Nanobody substitutions against an ArnR1-like winged helix-turn-helix domain

A phenylalanine on a short strand is the landmark of this site, beside a helical surface of isoleucines and leucine edged with lysines and glutamates. The target is an ArnR1-like winged helix-turn-helix domain-containing protein from Nitrososphaerota, and the binder is a 118-residue nanobody. Every structure and binding effect here comes from computation, not measurement.

Target sequence: MRTRDKYDIFSDILKAAGRRNVGSTIAEVTKEASLNPEQAKELIIDMLEIGLLEFNKEKTLKTTTKGWQFVRIYENLSEFIPISSKIDHMSVGAI

Starting nanobody: EVQLVESGGGLVQPGGSLRLSCTASGMIGYIFAMGWYRQAPGNQRELAATINYNGRTDYADSVKGRFTISRDKNTVYLQMNSLKPEDTAVYYCHLDVFGNYVETLDYWGQGTQVTVSS

In silico complex, binder last:
Amino acid sequence: MRTRDKYDIFSDILKAAGRRNVGSTIAEVTKEASLNPEQAKELIIDMLEIGLLEFNKEKTLKTTTKGWQFVRIYENLSEFIPISSKIDHMSVGAI
Amino acid sequence: EVQLVESGGGLVQPGGSLRLSCTASGMIGYIFAMGWYRQAPGNQRELAATINYNGRTDYADSVKGRFTISRDKNTVYLQMNSLKPEDTAVYYCHLDVFGNYVETLDYWGQGTQVTVSS
Repeated sequence: MRTRDKYDIFSDILKAAGRRNVGSTIAEVTKEASLNPEQAKELIIDMLEIGLLEFNKEKTLKTTTKGWQFVRIYENLSEFIPISSKIDHMSVGAI
Repeated sequence: EVQLVESGGGLVQPGGSLRLSCTASGMIGYIFAMGWYRQAPGNQRELAATINYNGRTDYADSVKGRFTISRDKNTVYLQMNSLKPEDTAVYYCHLDVFGNYVETLDYWGQGTQVTVSS
């Protein structure tokens, strides 16, 4: 069973939340980032509190400017330094 | 169970002030937002003011500059200044929380009457 690093999961959540201009529901983000409900609640609350996500009055999550900066930096970092999901992909090759 | 206890409504003259408060108690969970909606006779319930988890506020245009929302833990306050007869309504406390699963839950107070009589 493959385990994503915490920041791989943050990146997946931020991409899922930012997929729709109007924002994504918590259910959509949970499904698209492959989270169970308990994992989703814990991580989404953490990310709201540090400002990577925001929750709007339409009951959707949106990726903040800070959240998109995180995704960009993290993707650039993974080009130079192995991270747990990239290591797993390198071990088994590309899918 | 979540319970909302509202106070601070009443009768006031135009130009006067009132301060509403609402305390949430019970097994609340993570609070996305607290605030007030209002409903005048013959109208639909409409937003008056909200404050969210990061302190961001949102006001109806009709109350902006006159109403100030604030929050201290599980209690939300609405300071209403320069009240007008048009502000006469039942004010309902609203609580929006992260539910047990991947959903949100809304809780509503019983409502408190605010009457501004000329």

Numbering runs sequentially along each chain and follows no antibody scheme. At the start, the binder's Phe32, Tyr53 and Thr104 gather around target Phe55, while its Tyr30, Phe98, Tyr101 and Val102 cover the helices. Binder Asp58 forms a salt bridge with target Lys57, and Asp96 and Asp106 pair with target Lys59. Each candidate is made from the running best, initially this design, and compared with it.

1. F98Y gives a poorer predicted binder. In CDR3, Phe98 lies against the target's Ile26, Lys41, Ile44 and Ile45. Tyrosine adds only a hydroxyl, yet the complex cannot be modelled reliably, so no contacts are available to explain the drop. The starting design stays.

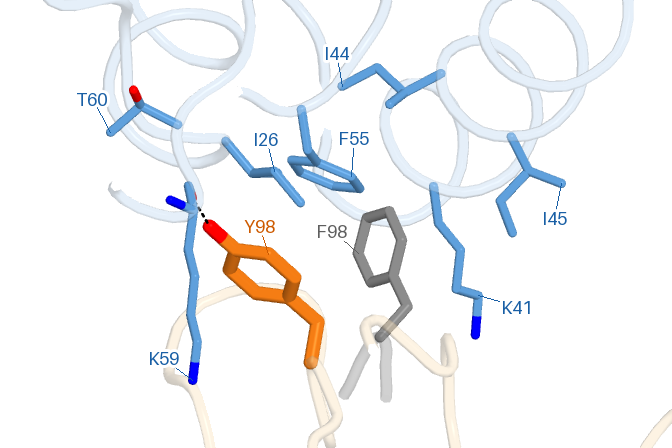
F98Y beside target Ile26, Lys41, Ile44 and Ile45, with the old side chain gray, the new one orange and target residues blue. Here and below, any dashes link polar atoms that lie close in one sampled model; the text follows the consensus of the predictions, so the two can differ.

2. Y30P is expected to hurt badly. Tyr30 of CDR1 rests on target Ile45 and Glu49, and the proline variant has no dependable placement. Proline removes the broad ring and restricts the backbone, and either could be responsible.

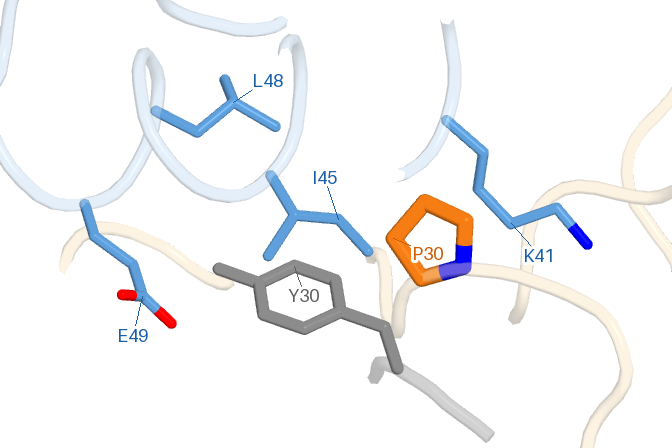
Y30P near target Ile45, Leu48 and Glu49.

3. With V102Y, predicted binding is essentially unchanged. Val102 of CDR3 meets target Ile26, Ala27, Thr30 and Pro37; tyrosine keeps all but Ile26. The patch seems to accept a larger ring without rewarding it, and valine stays.

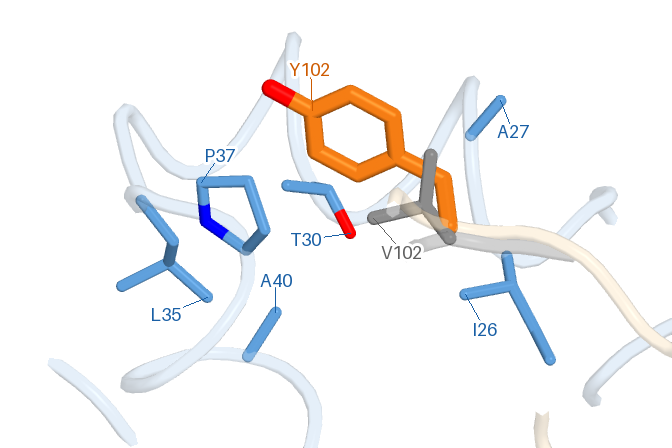
V102Y with target Ile26, Ala27, Thr30 and Pro37.

4. The G29D candidate is predicted to bind more tightly. Gly29 of CDR1 makes no lasting contact, whereas aspartate forms a salt bridge with target Lys41. The gain probably comes from placing a carboxylate beside this positive charge without giving up another side chain. This becomes the running best.

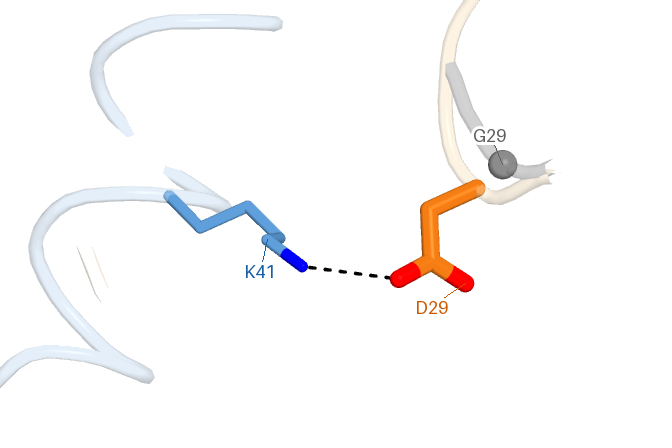
G29D and target Lys41.

5. Y30N makes a much poorer predicted binder. In the running best, Tyr30 covers target Ile45 and Glu49 and also hydrogen-bonds to the glutamate. With asparagine, the binder's position is uncertain. As both proline and this small polar residue fare badly, the lost ring surface is the likely common cause.

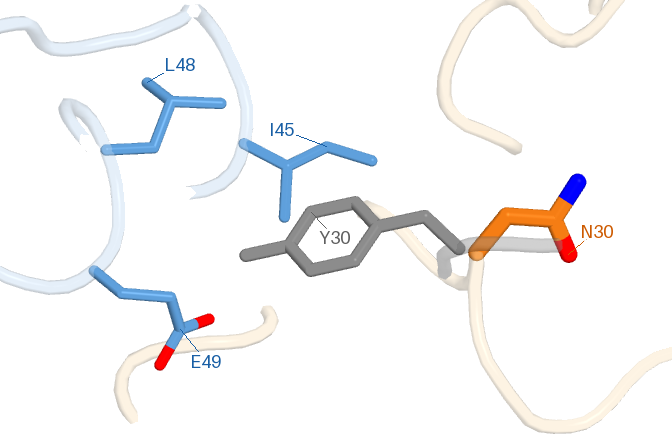
Y30N laid onto the earlier design's pose, near target Ile45, Leu48 and Glu49.

6. F98Y, now alongside Asp29, is expected to help. The ring still contacts target Ile26, Lys41, Ile44 and Ile45, and the tyrosine adds a hydrogen bond to the Lys41 backbone. Only Asp29 distinguishes this from candidate 1, so its salt bridge may steady an arrangement that suits the hydroxyl. Tyr98 is carried forward.

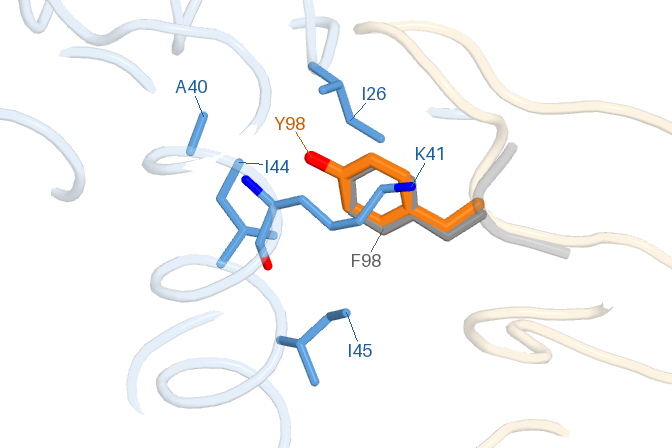
F98Y among target Ile26, Ala40, Lys41, Ile44 and Ile45.

7. F32L leaves predicted binding about level. Phe32 of CDR1 spans target Ile26, Leu48 and Phe55, while leucine reaches only Phe55. Elsewhere, binder Arg56 gains a salt bridge with target Glu54, which may offset the smaller hydrophobic contact. The running best is unchanged.

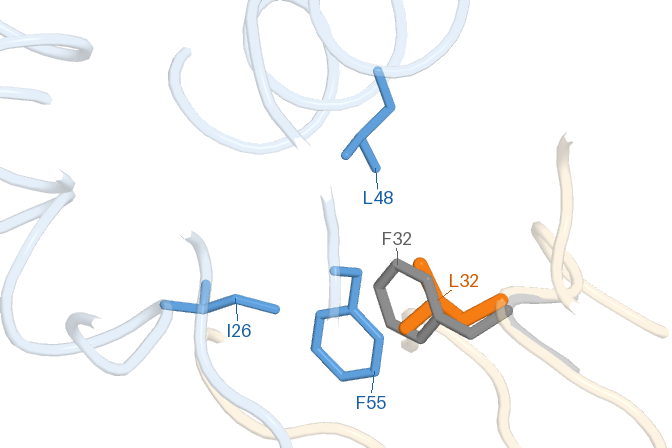
F32L with target Ile26, Leu48 and Phe55.

8. Y98L is predicted to bind far more weakly. Leucine still touches target Lys41 and Ile45 but loses Ile26, Ile44 and the hydrogen bond. Although binder Asp29 lies closer against Lys41, the Gly99 backbone loses its bond to that lysine and Val102 leaves target Ala27. An aromatic ring seems necessary to fill this hollow and support the neighbouring loop.

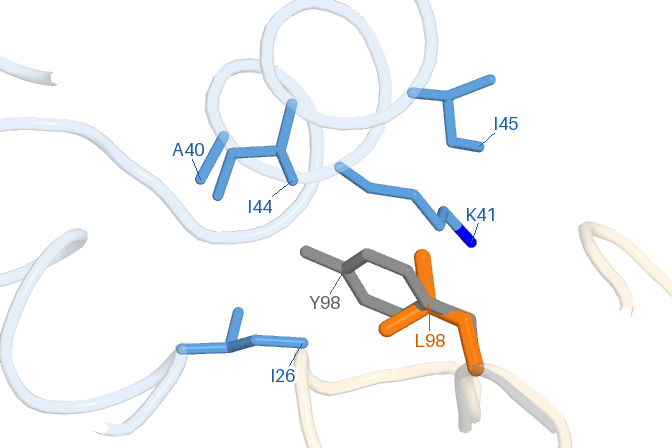
Y98L among target Ile26, Lys41, Ile44 and Ile45.

9. V102R is expected to hurt severely. Valine's fit against target Ile26, Ala27, Thr30 and Pro37 gives way to a complex with no trustworthy arrangement. Since tyrosine is tolerated, bulk alone is an unlikely cause; a flexible, charged side chain probably suits this largely nonpolar patch poorly.

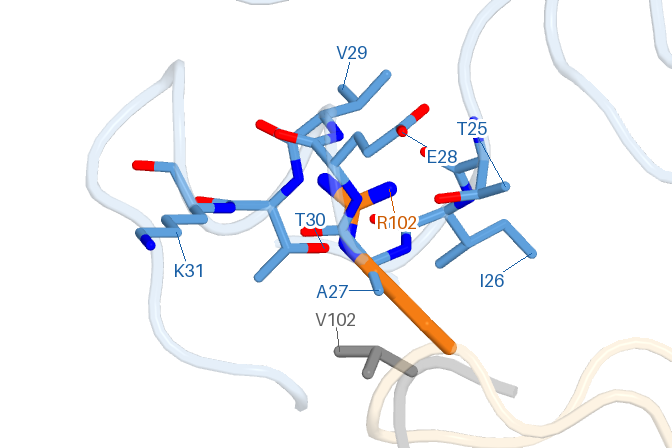
V102R laid onto the earlier design's pose, near target Ile26, Ala27, Thr30 and Lys31.

10. Y53S+T104V yields a better predicted binder. In CDR2, Tyr53 contacts target Leu48 and Phe55 and hydrogen-bonds to the Phe55 backbone; serine makes no persistent contact. Binder Asn52 now bonds to that backbone, Ala33 meets the Phe55 ring, and Tyr30 gains target Leu48 while losing its bond to Glu49. In CDR3, Val104 keeps threonine's contact with Phe55, with a methyl in place of the hydroxyl. Closer, less polar packing around the ring is a plausible explanation, but neither substitution can be credited alone. Both enter the running best.

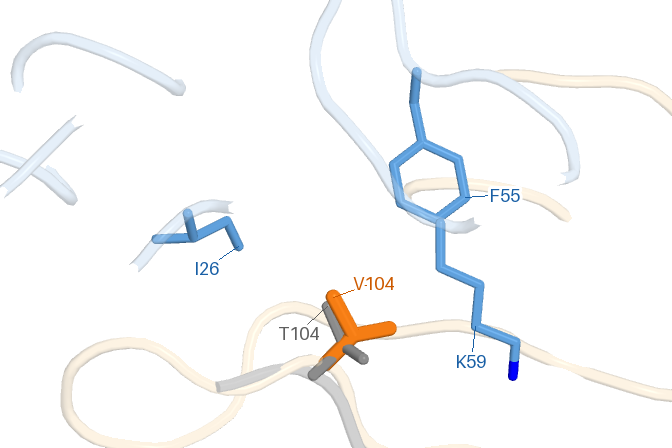
T104V with target Ile26, Phe55 and Lys59.

11. The reversal Y98F is predicted to weaken binding. Both rings contact target Ile26, Lys41, Ile44 and Ile45, and Tyr98 shows no steady hydrogen bond in the current model. The contacts therefore do not explain the preference, and tyrosine stays.

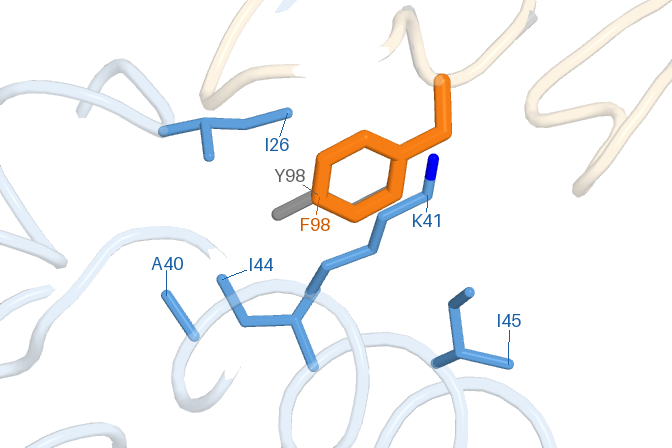
Y98F among target Ile26, Lys41, Ile44 and Ile45.

12. H94W+E103I is a far poorer predicted binder. These CDR3 residues only graze the target, His94 at Lys59 and Glu103 at Ile26, and neither replacement holds a contact. Binder Tyr98 regains its bond to the target Lys41 backbone, but Ala33 loses target Phe55. The bulkier or more hydrophobic side chains may disturb the loop, though their effects cannot be separated.

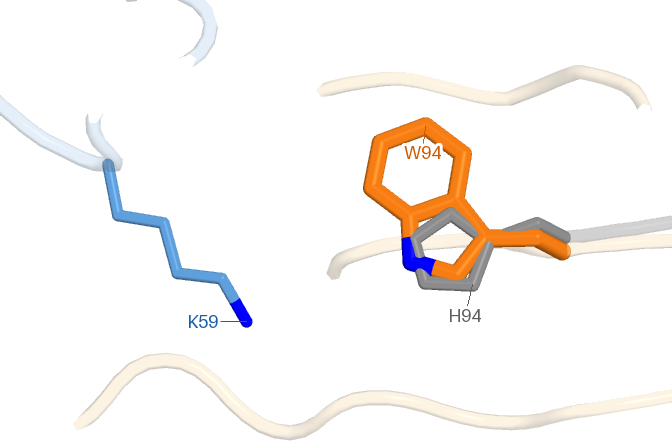
H94W near target Lys59.

13. A33L is expected to make little difference. Leucine at this CDR1 position keeps alanine's contact with target Phe55 and extends to Lys57. Binder Leu47 and Asp58 also meet Lys57, and Tyr98 bonds to the target Lys41 backbone. The added contacts bring no clear predicted benefit, so alanine stays.

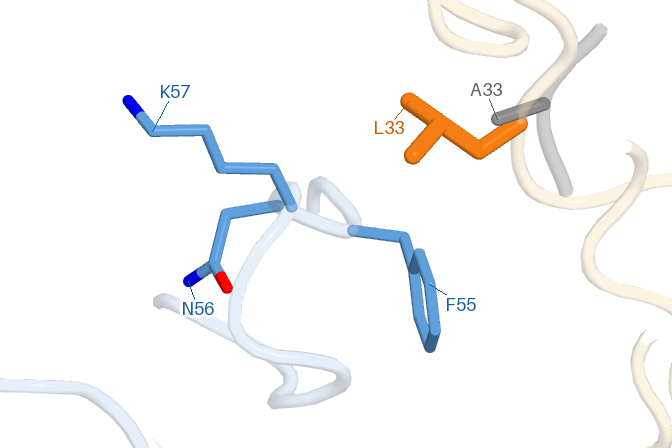
A33L with target Phe55, Asn56 and Lys57.

14. F32L, this time with Ser53 and Val104 present, is predicted to tighten binding. Leucine again keeps target Phe55 and gives up Ile26 and Leu48. Binder Tyr30 trades its Leu48 contact for a hydrogen bond to target Glu49, Asn54 shifts its bond from the target backbone at Leu53 to that at Leu48, and the Tyr98 backbone bonds to target Lys41. The smaller residue may let the remodelled interface settle in a way unavailable to candidate 7. This is the new running best.

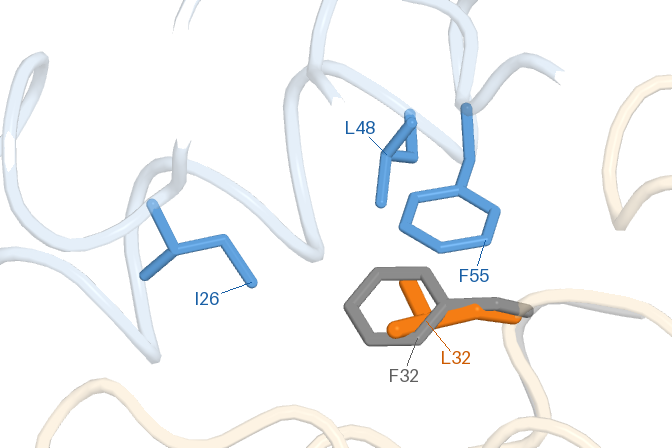
F32L beside target Ile26, Leu48 and Phe55.

15. Predicted binding holds steady with Y30F. Phenylalanine loses the hydrogen bond to target Glu49 but still covers Ile45 and Glu49 and adds Leu48. Set against proline and asparagine, this suggests that the ring matters more than its hydroxyl. Tyr30 is retained.

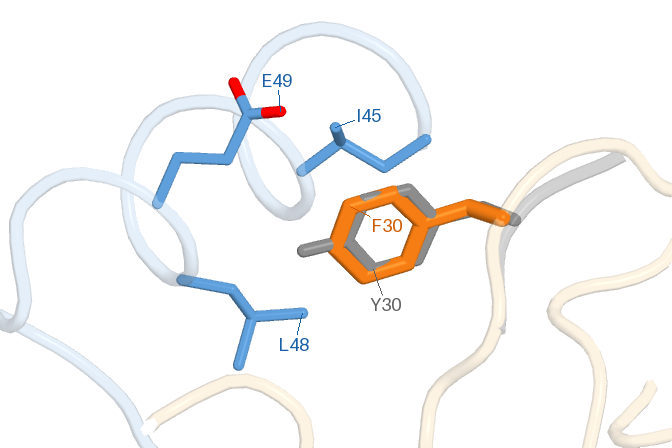
Y30F with target Ile45, Leu48 and Glu49.

16. Y30F+Y101R is predicted to bind about as well as the running best. Phe30 makes the same exchange as before, arginine keeps Tyr101's contact with target Pro37, and the binder's Tyr98 backbone loses its bond to target Lys41. Since Y30F alone is neutral, CDR3 position 101 appears to tolerate a charge, unlike position 102. Neither substitution is kept.

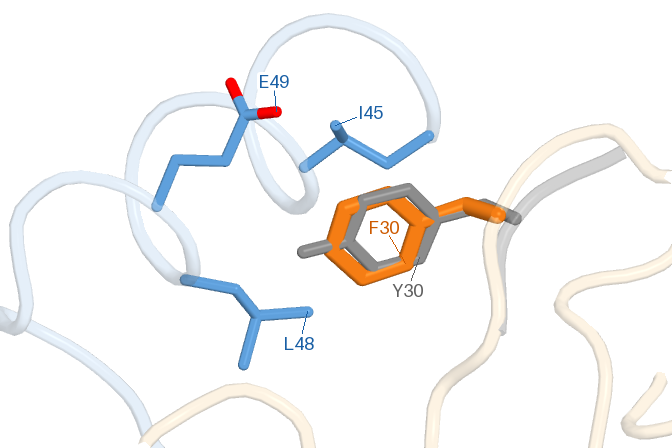
Y30F, one substitution of the pair, near target Ile45, Leu48 and Glu49.

17. A33P is expected to hurt greatly. Ala33 sits against target Phe55, and the proline variant cannot be placed with any certainty. Leucine fits here, so the likelier trouble is proline's constrained backbone and missing amide hydrogen.

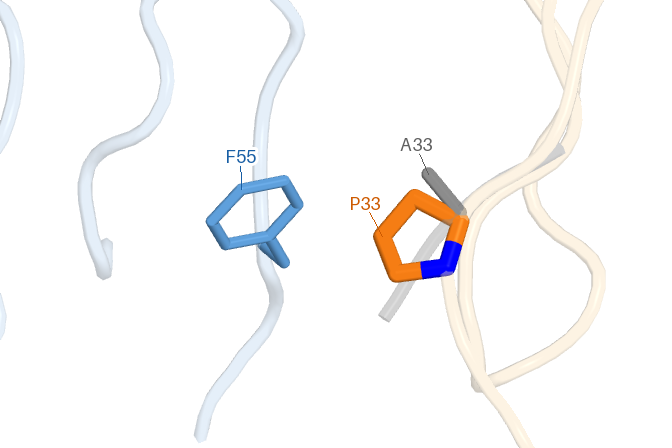
A33P laid onto the earlier design's pose, beside target Phe55.

18. N54D gives a poorer predicted binder. In CDR2, Asn54 hydrogen-bonds to the backbone of target Leu48 and lies against target Glu54. Aspartate cannot donate that side-chain bond and brings a negative charge close to the glutamate. A salt bridge gained between binder Asp58 and target Lys57 apparently fails to compensate.

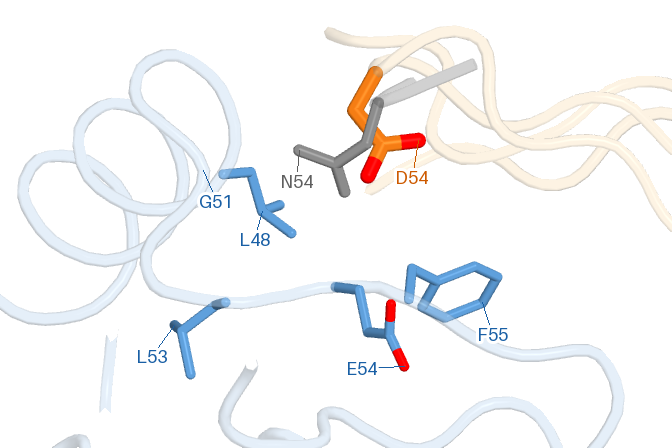
N54D near target Leu48, Leu53, Glu54 and Phe55.

19. Y98F+Y101H has no appreciable effect on predicted binding. Phe98 preserves tyrosine's ring contacts and its backbone bond to target Lys41, while His101 only brushes target Pro37. Binder Asn100 gains a hydrogen bond to Lys41 as Gly99 loses one, and Asp58 meets target Lys57. Y98F is unfavorable in candidate 11, but both its partner and the background differ here, so the reason remains open. The running best stands.

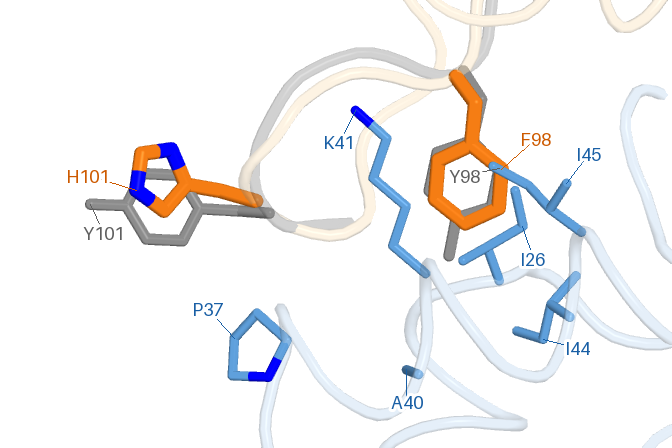
Y98F+Y101H with target Ile26, Pro37, Lys41, Ile44 and Ile45.

The overall best is candidate 14, carrying G29D+F32L+Y53S+F98Y+T104V. It is predicted to bind far more tightly than the starting design, and its interface is modelled with confidence.

Final nanobody: EVQLVESGGGLVQPGGSLRLSCTASGMIDYILAMGWYRQAPGNQRELAATINSNGRTDYADSVKGRFTISRDKNTVYLQMNSLKPEDTAVYYCHLDVYGNYVEVLDYWGQGTQVTVSS

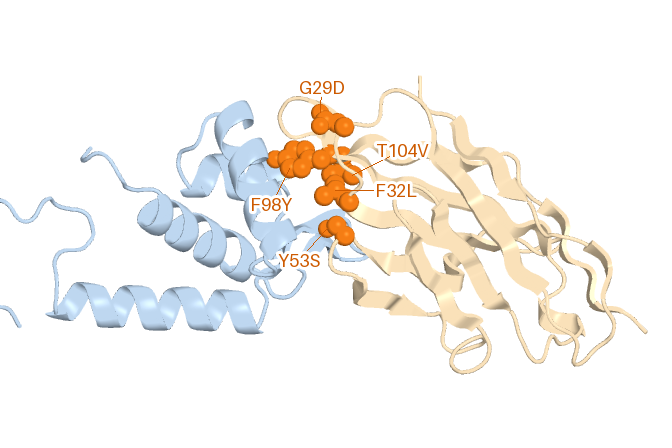
The whole final complex, with the target pale blue, the binder pale orange and side chains that differ from the start as orange spheres.

On the target's helices, the predictions favor aromatic rings at binder positions 30 and 98. Tyrosine or phenylalanine serves at 30, over target Ile45 and Glu49. At 98, among target Ile26, Lys41, Ile44 and Ile45, tyrosine is the safer choice once Asp29 is present to pair with Lys41. Position 102 suits an uncharged residue with nonpolar surface, such as valine, while 101 is more permissive.

Around target Phe55, the predictions favor modest aliphatic side chains, Leu32, Ala33 and Val104, in combination with Ser53. Polar partners complete the modelled interface: binder Asn52 and Asn54 bond to the target backbone, Arg56 pairs with target Glu54, and Asp96 with target Lys59.

The predictions argue against losing the ring at 30 or 98, proline at 33, arginine at 102, an acid at 54, and the H94W+E103I pair. They also favor judging each substitution in context, since both F98Y and F32L are expected to help only after other positions have changed.